Side-chain choices in a nanobody against an AB hydrolase-1 protein

The target is an AB hydrolase-1 domain-containing protein from leotiomyceta, possibly a single domain of it. The site combines an N-terminal helix, neighbouring strands and the hydrophobic residues around them.

Target sequence: MGPKCWSRLSAELDRAGYSSVAPALPSSGSTPPTPDWSKDVETIHKTVSDLVQENDVVVVMHSFSGMTGGTSLEGLDKQTCLSKGLKGGVIRLVYIVAFLVPEGFQHSPQGTRDNMIGEMKTDLKANVIPVRPEDVKDMFYQDVDDETVAELRKDLRPQSFASFWSITNHAAWRYIPTTYVLCLEDKPLSTATTVAAARYLIETAKASGRHKIDNVIECGAGHSPFISKPQWTAETLISEARRHD

Starting nanobody: QVQLQESGGGLVQPGGSLRLSCAASGFTFSDDNMYWVRQAPEKGLEWVSTISADGDDTYYKDSVKGRFTVSRDNAKNTLYLQMNSLKPEDAAQYYCAKREIGEGEGVLIIAFAAYRGQGTQVTVSS

Co-folded model of the target and the binder:
């Protein structure tokens, strides 16, 4: 995806009085491509740690970043932050077509492209998932108009592939109230993010008895509802941010 | 380093007017949407108004529409809030705020008034 993917959603959130931050994650667009996700995890953790000093925050995770987002938030739940004397904390997680996975999850064994769906191109030697312009609509923007897709295609960033070899060591959805948004018109790019796989992982997490997943929302959108349905997405996020349990 | 300094608060009677100012430094002011938030005693932060980076689009909380006007002077790096027909419920500490929109993908962190100044107090009493 590209650097402007959140812009429509951010504009809708601004109208309702919410600010948003989309930190640059080194697994996307770095030269050379990153060798693991550790810089992503550090970036997310630092950004959220700085914000919770004074603010309650909602962390929205899309696709790959469900793994890095979930791993990066240890100790940042609201209750733990309050016990440390901070004024805020992470009050909700929202997964949008994202990997909701336990600790110890590895998407692909080291050196492989296992669990990538076959239409997704990978370049193991160059350590990237290159994104061809002709594949962009089918991969990311199934329900987005062609004019918007043409603009988004101009700023594509390749994903570091070795980041898919990293292993989770924290599952933030055990500690932070969690919403999952199932995008029913998505064309899956991983066997772990199909609608069926997401439902299975959510049910498995709930069966563990150690979880805070309290809402699953079905959306008639493709991979990127924050682009195709920005008003609905903003209204949904604001509503979920105001949930208390 | 981002710095925001609010000024122009004070004591006013109901129906009166105040003009708040926010001096900005440490970032390219003309690139950012800006907004006003307020906090009354024992209440959380409440959004008041938003203005686009170029000043062409303005948005208001319903309870202040028609009474408050947000504006900006990008040449002076200054944000303004003209408050007319003030009511007791408008009494609060007022903050200007900016968002920092990164160029990232994959994660969006939503926070209320993530970067704000020290605030200026508005008191409305008879």
């Amino acid at each position: 995806m590209g650097p402007k993917c959140w812009s429509r959603l951010s504009a809708e959130l601004d109208r309702a009085g919410y600010s948003s931050v989309a930190p640059a994650l080194p697994s996307s667009g770095s030269t050379p491509p990153t060798p693991d996700w550790s810089k992503d995890v550090e970036t997310i953790h630092k950004t959220v740690s700085d914000l919770v000093q004074e603010n309650d925050v909602v962390v929205v995770m899309h696709s790959f970043s469900g793994m890095t987002g979930g791993t990066s938030l240890e100790g940042l739940d609201k209750q733990t932050c309050l016990s440390k004397g901070l004024k805020g904390g992470v009050i909700r997680l929202v997964y949008i077509v994202a990997f909701l996975v336990p600790e110890g999850f590895q998407h692909s064994p080291q050196g492989t492209r296992d669990n990538m769906i076959g239409e997704m191109k990978t370049d193991l030697k160059a350590n990237v998932i290159p994104v061809r312009p002709e594949d962009v609509k089918d991969m990311f923007y199934q329900d987005v108009d062609d004019e918007t897709v043409a603009e988004l295609r101009k700023d594509l960033r390749p994903q570091s592939f070795a980041s898919f070899w990293s292993i989770t060591n924290h599952a933030a959805w055990r500690y932070i109230p969690t919403t999952y948004v199932l995008c029913l018109e998505d064309k899956p790019l991983s066997t772990a993010t199909t609608v069926a796989a997401a439902r299975y992982l959510i049910e498995t997490a709930k069966a563990s008895g150690r979880h805070k997943i309290d809402n699953v929302i079905e959306c008639g959108a493709g991979h990127s509802p924050f682009i195709s349905k920005p008003q609905w997405t903003a209204e949904t996020l604001i509503s979920e941010a105001r949930r208390h349990d | 380093q981002v710095q925001l300094q609010e000024s122009g608060g004070g004591l006013v009677q109901p129906g009166g007017s105040l003009r708040l100012s926010c001096a900005a430094s440490g970032f390219t002011f003309s690139d950012d949407n800006m907004y006003w938030v307020r906090q009354a005693p024992e209440k959380g932060l409440e959004w008041v108004s938003t203005i686009s980076a170029d000043g062409d689009d303005t948005y208001y909380k319903d309870s202040v529409k028609g009474r408050f006007t947000v504006s900006r002077d990008n040449a002076k790096n200054t944000l303004y809030l003209q408050m007319n027909s003030l009511k007791p419920e408008d009494a609060a500490q007022y903050y200007c705020a900016k968002r920092e929109i990164g160029e990232g993908e994959g994660v969006l962190i939503i926070a209320f008034a993530a970067y704000r100044g020290q605030g200026t107090q508005v008191t409305v009493s008879s």

All structures and binding effects described here are computed, not measured. Numbering runs sequentially along each chain, without an antibody scheme. The binder's CDR3 pairs its backbone with the target's strands, while CDR1, CDR2 and framework Trp47 meet the target around Asp14 and Arg15. Each design is made from the best so far, called the parent.

Problem: What does E100L do in CDR3?

Solution: Predicted affinity rises. Glu100 only grazes the target, whereas leucine packs against target Ser19, Ser20, Val21 and Leu51. A nonpolar side chain probably suits this partly hydrophobic patch, outweighing the loss of binder Glu103's salt bridge to target Arg157. E100L is carried forward.

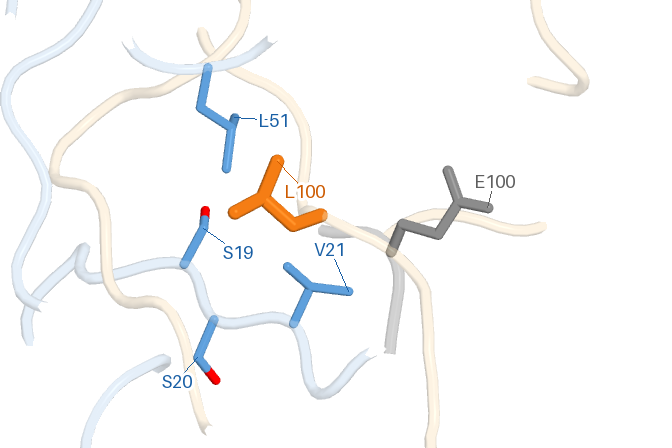
E100L beside target Ser19, Ser20, Val21 and Leu51, with the old side chain gray, the new one orange and target residues blue. Dashes in these pictures mark polar contacts in a single prediction; only those that persist from model to model count as bonds in the text.

Problem: How does the CDR3 pair G104I+F112S fare?

Solution: It is predicted to destabilize the complex greatly. In the parent, Gly104 makes backbone hydrogen bonds with target Pro3 and Ala22, and Phe112 rests on target Gly17 and Tyr18. The variant cannot be placed reliably, so crowding by isoleucine and lost aromatic packing are only possibilities.

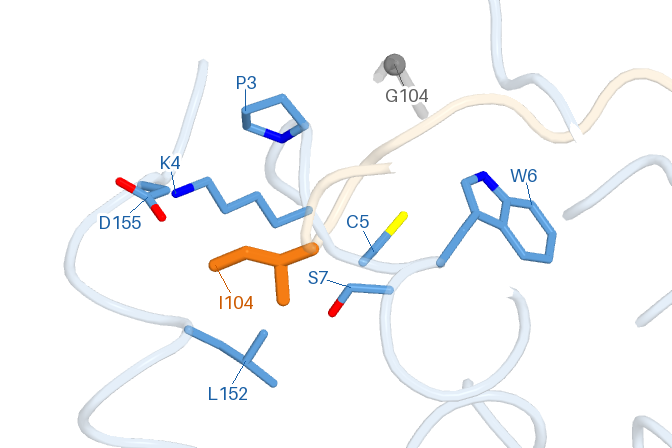
G104I laid onto the parent's pose, near target Pro3, Lys4 and Trp6.

Problem: What about Y35R+I109W, in CDR1 and CDR3?

Solution: Predicted affinity falls steeply, and no trustworthy bound structure emerges. The parent's Tyr35 hydrogen-bonds to target Asp14, and its Ile109 nestles among target Val21, Pro23, Thr47, Val48 and Val57. Tryptophan may be too large there, but either mutation could be responsible.

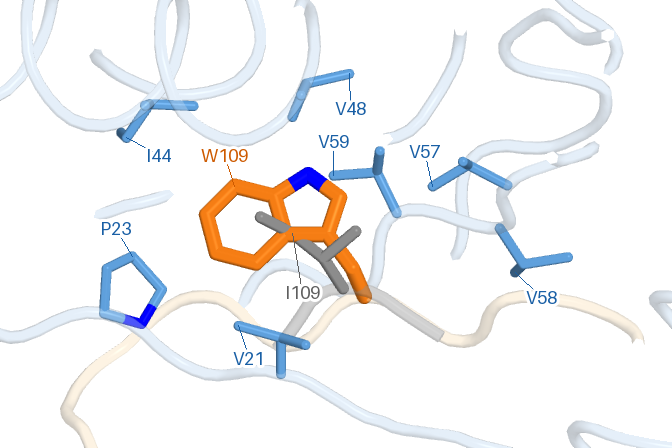
I109W among target Val21, Pro23, Val48 and Val57.

Problem: What follows from G102V+A111P in CDR3?

Solution: The pair is predicted to destabilize the complex. Valine gains packing on target Trp6 and Ala22, and proline on target Leu51 and Asn55. However, Ala111's backbone hydrogen bond with target Ser19 disappears. Proline lacks an amide hydrogen, so interrupted strand pairing is one plausible cause.

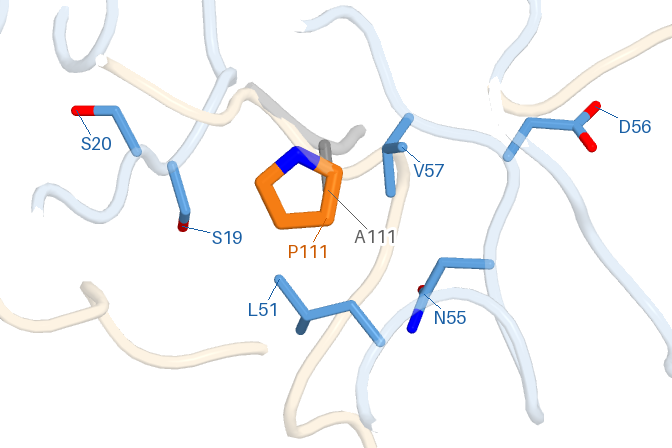
A111P near target Ser19, Leu51 and Asn55.

Problem: How does Y35R+T50L, in CDR1 and CDR2, compare with the parent?

Solution: Predicted affinity falls. Arg35 forms a salt bridge with target Asp14 and a hydrogen bond to Ser19, but gives up tyrosine's packing on Asp14 and Gly17. Leu50 cannot keep threonine's hydrogen bond to the target Asp14 backbone. The new charge pair apparently fails to repay these losses.

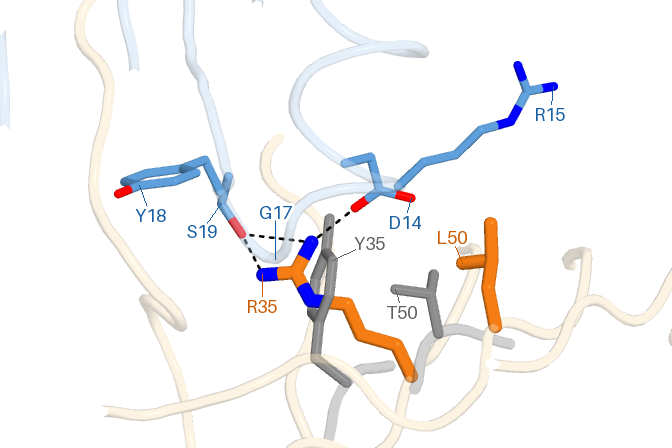
Y35R+T50L around target Asp14, Gly17 and Ser19.

Problem: Does Y59Q in CDR2 change anything?

Solution: Predicted affinity holds about level, and the parent stays. Tyr59 lies against target Arg15, which glutamine scarcely reaches, suggesting that this packing contributes little.

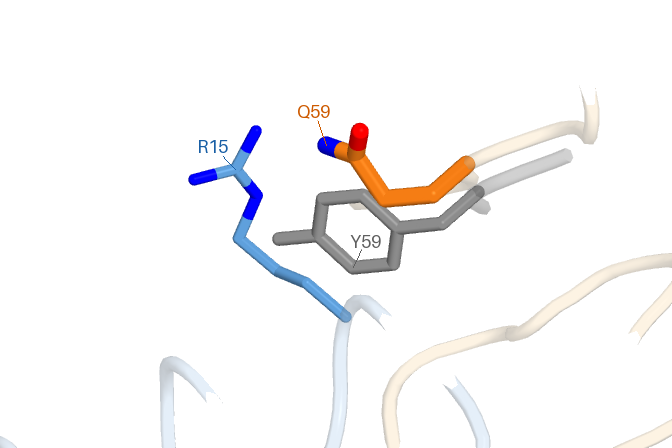
Y59Q beside target Arg15.

Problem: What is the effect of V107I in CDR3?

Solution: The complex is predicted to be about as stable as before, so valine remains. Val107 contacts target Ile44, and isoleucine also reaches target Pro23, Leu25, Val59 and Met61. Binder Gly104 meanwhile loses its backbone bond to target Pro3, which may offset the extra packing.

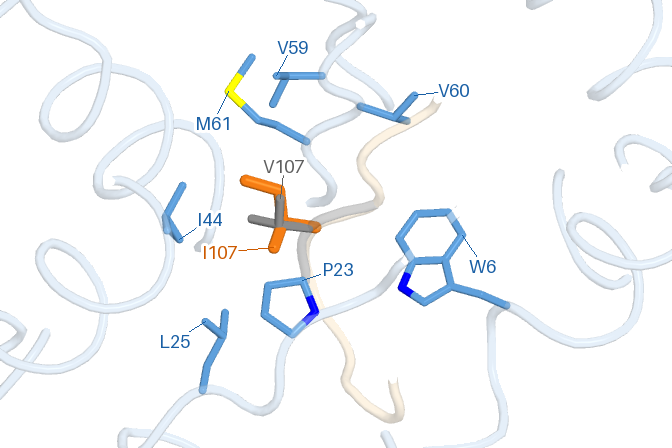
V107I among target Pro23, Leu25, Ile44, Val59 and Met61.

Problem: What happens with I101K in CDR3?

Solution: It is predicted to stabilize the complex and joins the parent. Neither side chain makes much contact, so direct interactions do not explain the gain. Binder Leu100 and Gly102 acquire backbone hydrogen bonds to target Ser19 and Ala22, respectively. Lysine may suit an exposed position and let the loop settle.

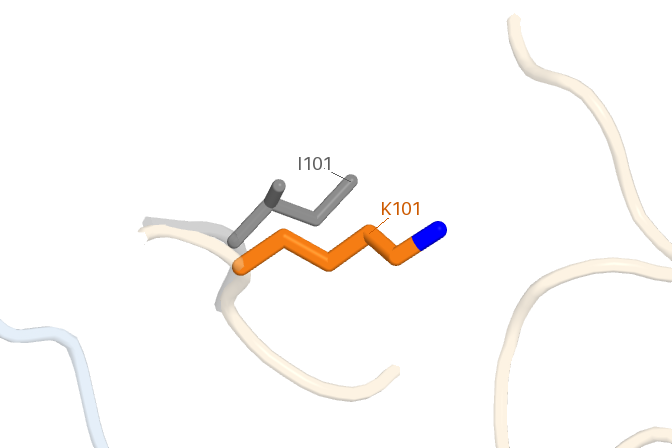
I101K, with no target residue close enough to be drawn.

Problem: Where does Y35K+V107I lead?

Solution: Predicted affinity falls. Lys35 hydrogen-bonds to target Gly17 and Ser19 but loses tyrosine's packing and its bond to target Asp14. Binder Thr50, Leu100 and Gly102 also lose hydrogen bonds. Since V107I alone is neutral in the previous parent, replacing the aromatic ring is the likelier cause.

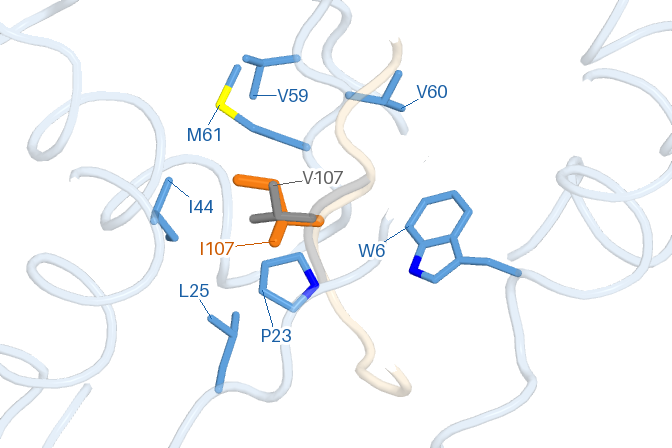
V107I with target Leu25, Ile44 and Met61 nearby.

Problem: What comes of S52F+E105D, in CDR2 and CDR3?

Solution: Predicted affinity rises, and both mutations are kept. Ser52 has no lasting contact, while phenylalanine covers Ala11, Asp14 and Arg15 on the target helix. The shorter Asp105 still bonds to target Ser28 but loses packing on Gly2 and a bond to the Met1 backbone. The ring plausibly helps, though neither mutation is tested alone.

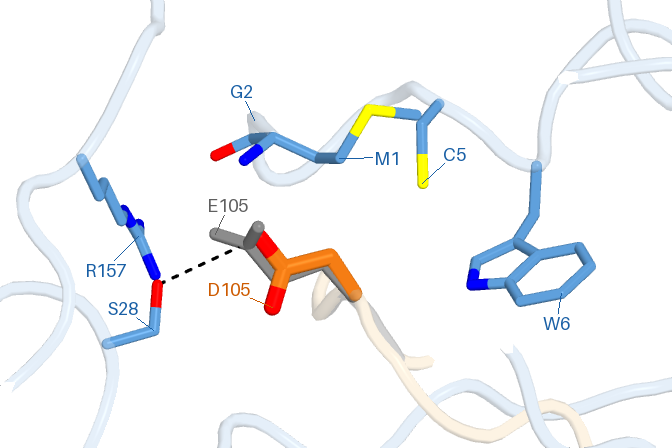
E105D near target Met1, Gly2 and Ser28.

Problem: How does the complex respond to G106M in CDR3?

Solution: Its predicted stability hardly moves, and the mutation is set aside. Methionine preserves glycine's backbone bonds to target His62 and Ser65 and adds packing on Leu25 and Phe64, while binder Gly104 loses its bond to target Pro3. There appears to be room for a side chain.

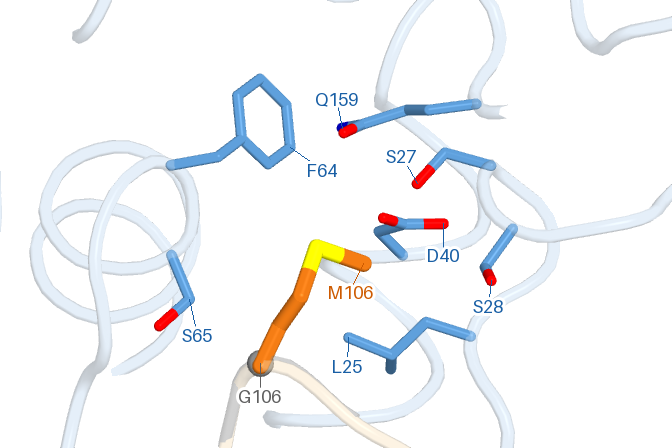
G106M near target Leu25, Phe64 and Ser65.

Problem: What does N33D+V107I do, in CDR1 and CDR3?

Solution: This design is predicted to destabilize the complex severely. Binder Asn33 hydrogen-bonds to target Asp14, whereas aspartate brings a like charge close to it. Binder Phe52 also loses packing on that residue, and Tyr59 loses a bond to target Arg15. Ile107 repeats the contacts of its neutral single mutant, so repulsion is the likely explanation.

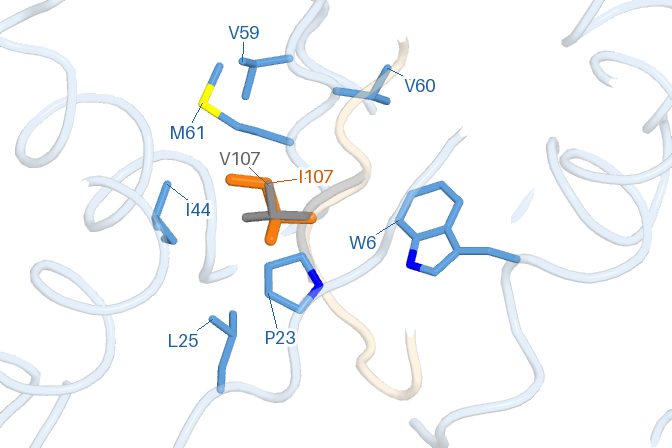
V107I surrounded by target Pro23, Ile44 and Val59.

Problem: Does A111T in CDR3 make a difference?

Solution: Predicted affinity is essentially unchanged, and alanine stays. Threonine retains the backbone pairing with target Ser19, loses another bond to it and gains one to the target Asp56 backbone. The contrast with the Pro111 design suggests that pairing matters most here.

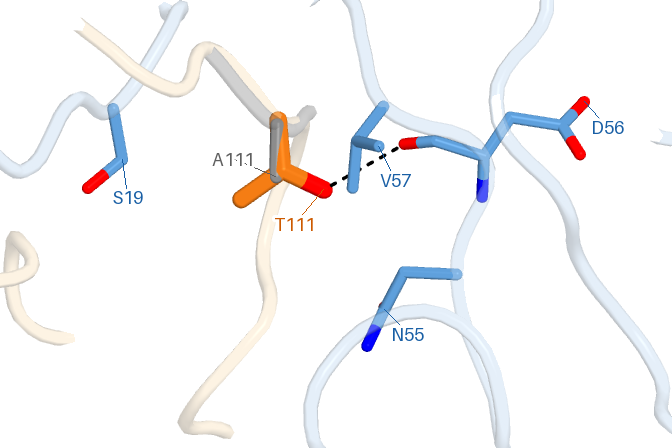
A111T beside target Ser19, Asn55 and Asp56.

Problem: How do the CDR3 neighbours D105E+G106F perform?

Solution: Together they are predicted to stabilize the complex, giving a new parent. Phe106 keeps the backbone bonds and packs against target Leu25, Phe64 and Gln159. The restored Glu105 adds packing and a hydrogen bond at target Gly2. A rigid ring may fill the space better than methionine, but the two contributions cannot be separated.

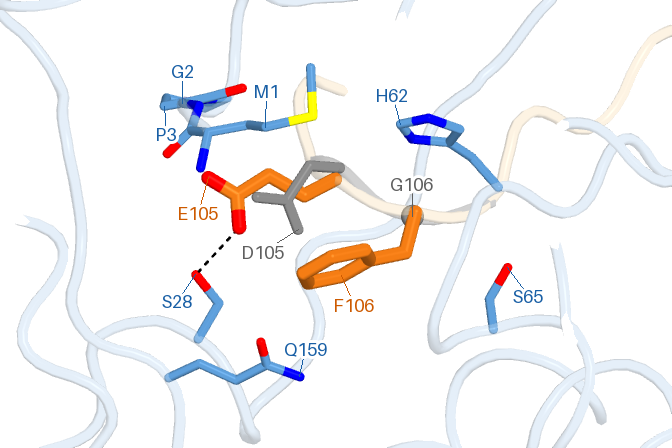
D105E+G106F with target Gly2, Ser28, His62, Ser65 and Gln159.

Problem: What is the result of A113P in CDR3?

Solution: Predicted affinity falls. Ala113 only brushes target Gly17 and Asn55. Proline presses against target Ser19, but binder Tyr35 loses packing on target Gly17 and Ser19, and binder Trp47 on target Arg15. Proline seems to make its contact at its neighbours' expense.

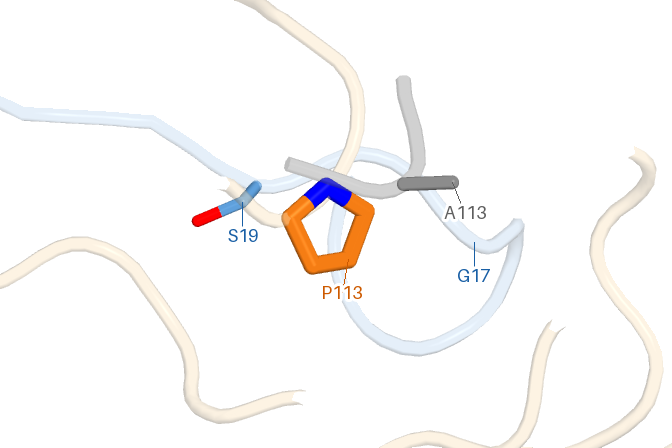
A113P beside target Gly17 and Ser19.

Problem: What does G102V+E105D bring to CDR3?

Solution: It is predicted to destabilize the complex. Val102 trades glycine's backbone bond with target Ala22 for packing on Pro3, Trp6 and Ala22, and Asp105 loses the bond to target Ser28. Nearby backbone bonds form, but binder Glu103 and Gly104 lose contacts with target Pro3. Both Val102 designs do worse, hinting that valine distorts the loop, although neither isolates it.

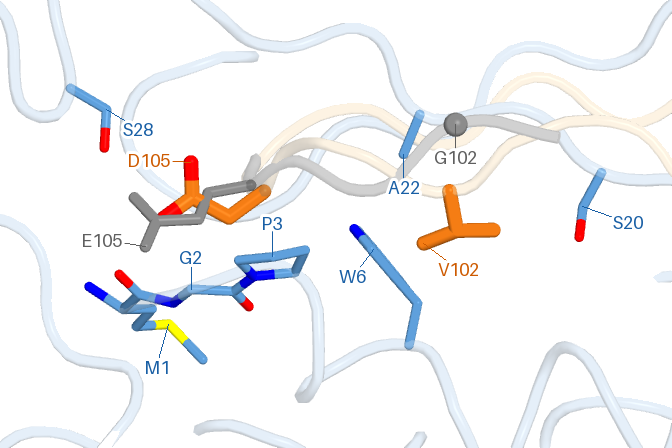
G102V+E105D near target Pro3, Trp6, Ala22 and Ser28.

The best design overall carries S52F+E100L+I101K+G106F, with position 105 back at glutamate. Its predicted binding is far better than that of the start, and its interface is modelled with confidence.

Final nanobody: QVQLQESGGGLVQPGGSLRLSCAASGFTFSDDNMYWVRQAPEKGLEWVSTIFADGDDTYYKDSVKGRFTVSRDNAKNTLYLQMNSLKPEDAAQYYCAKRLKGEGEFVLIIAFAAYRGQGTQVTVSS

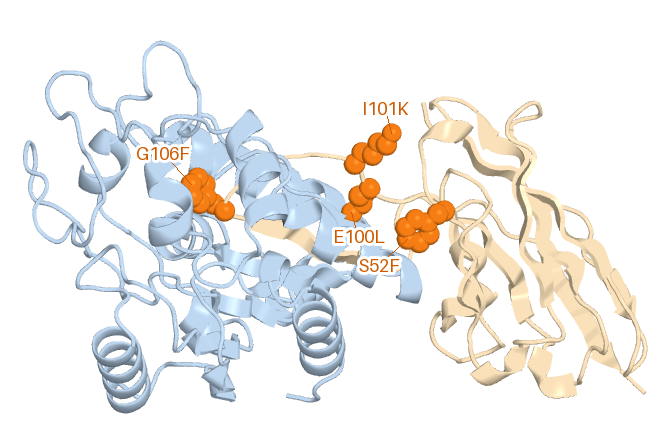
The whole final complex, with the target pale blue, the binder pale orange and side chains that differ from the start as orange spheres.

The predictions favor a CDR3 that pairs its backbone with target Ser19, Val21, Ala22, Val58, Val60 and His62 while burying hydrophobic side chains at binder positions 107 to 110. They prefer leucine at 100 and lysine at 101 and, on evidence from paired mutations, phenylalanine at 52 and 106. Around target Asp14, the favored binder keeps the neutral hydrogen-bonding residues Asn33, Tyr35 and Thr50, with Arg99 supplying a salt bridge.

The predictions argue against an acid at binder position 33, a basic residue at 35 and proline at 113. Less certainly, they disfavor proline at 111, branched replacements for Gly102 or Gly104, tryptophan at 109 and serine at 112. Extra packing alone, as with Ile107 or Met106, need not raise predicted affinity.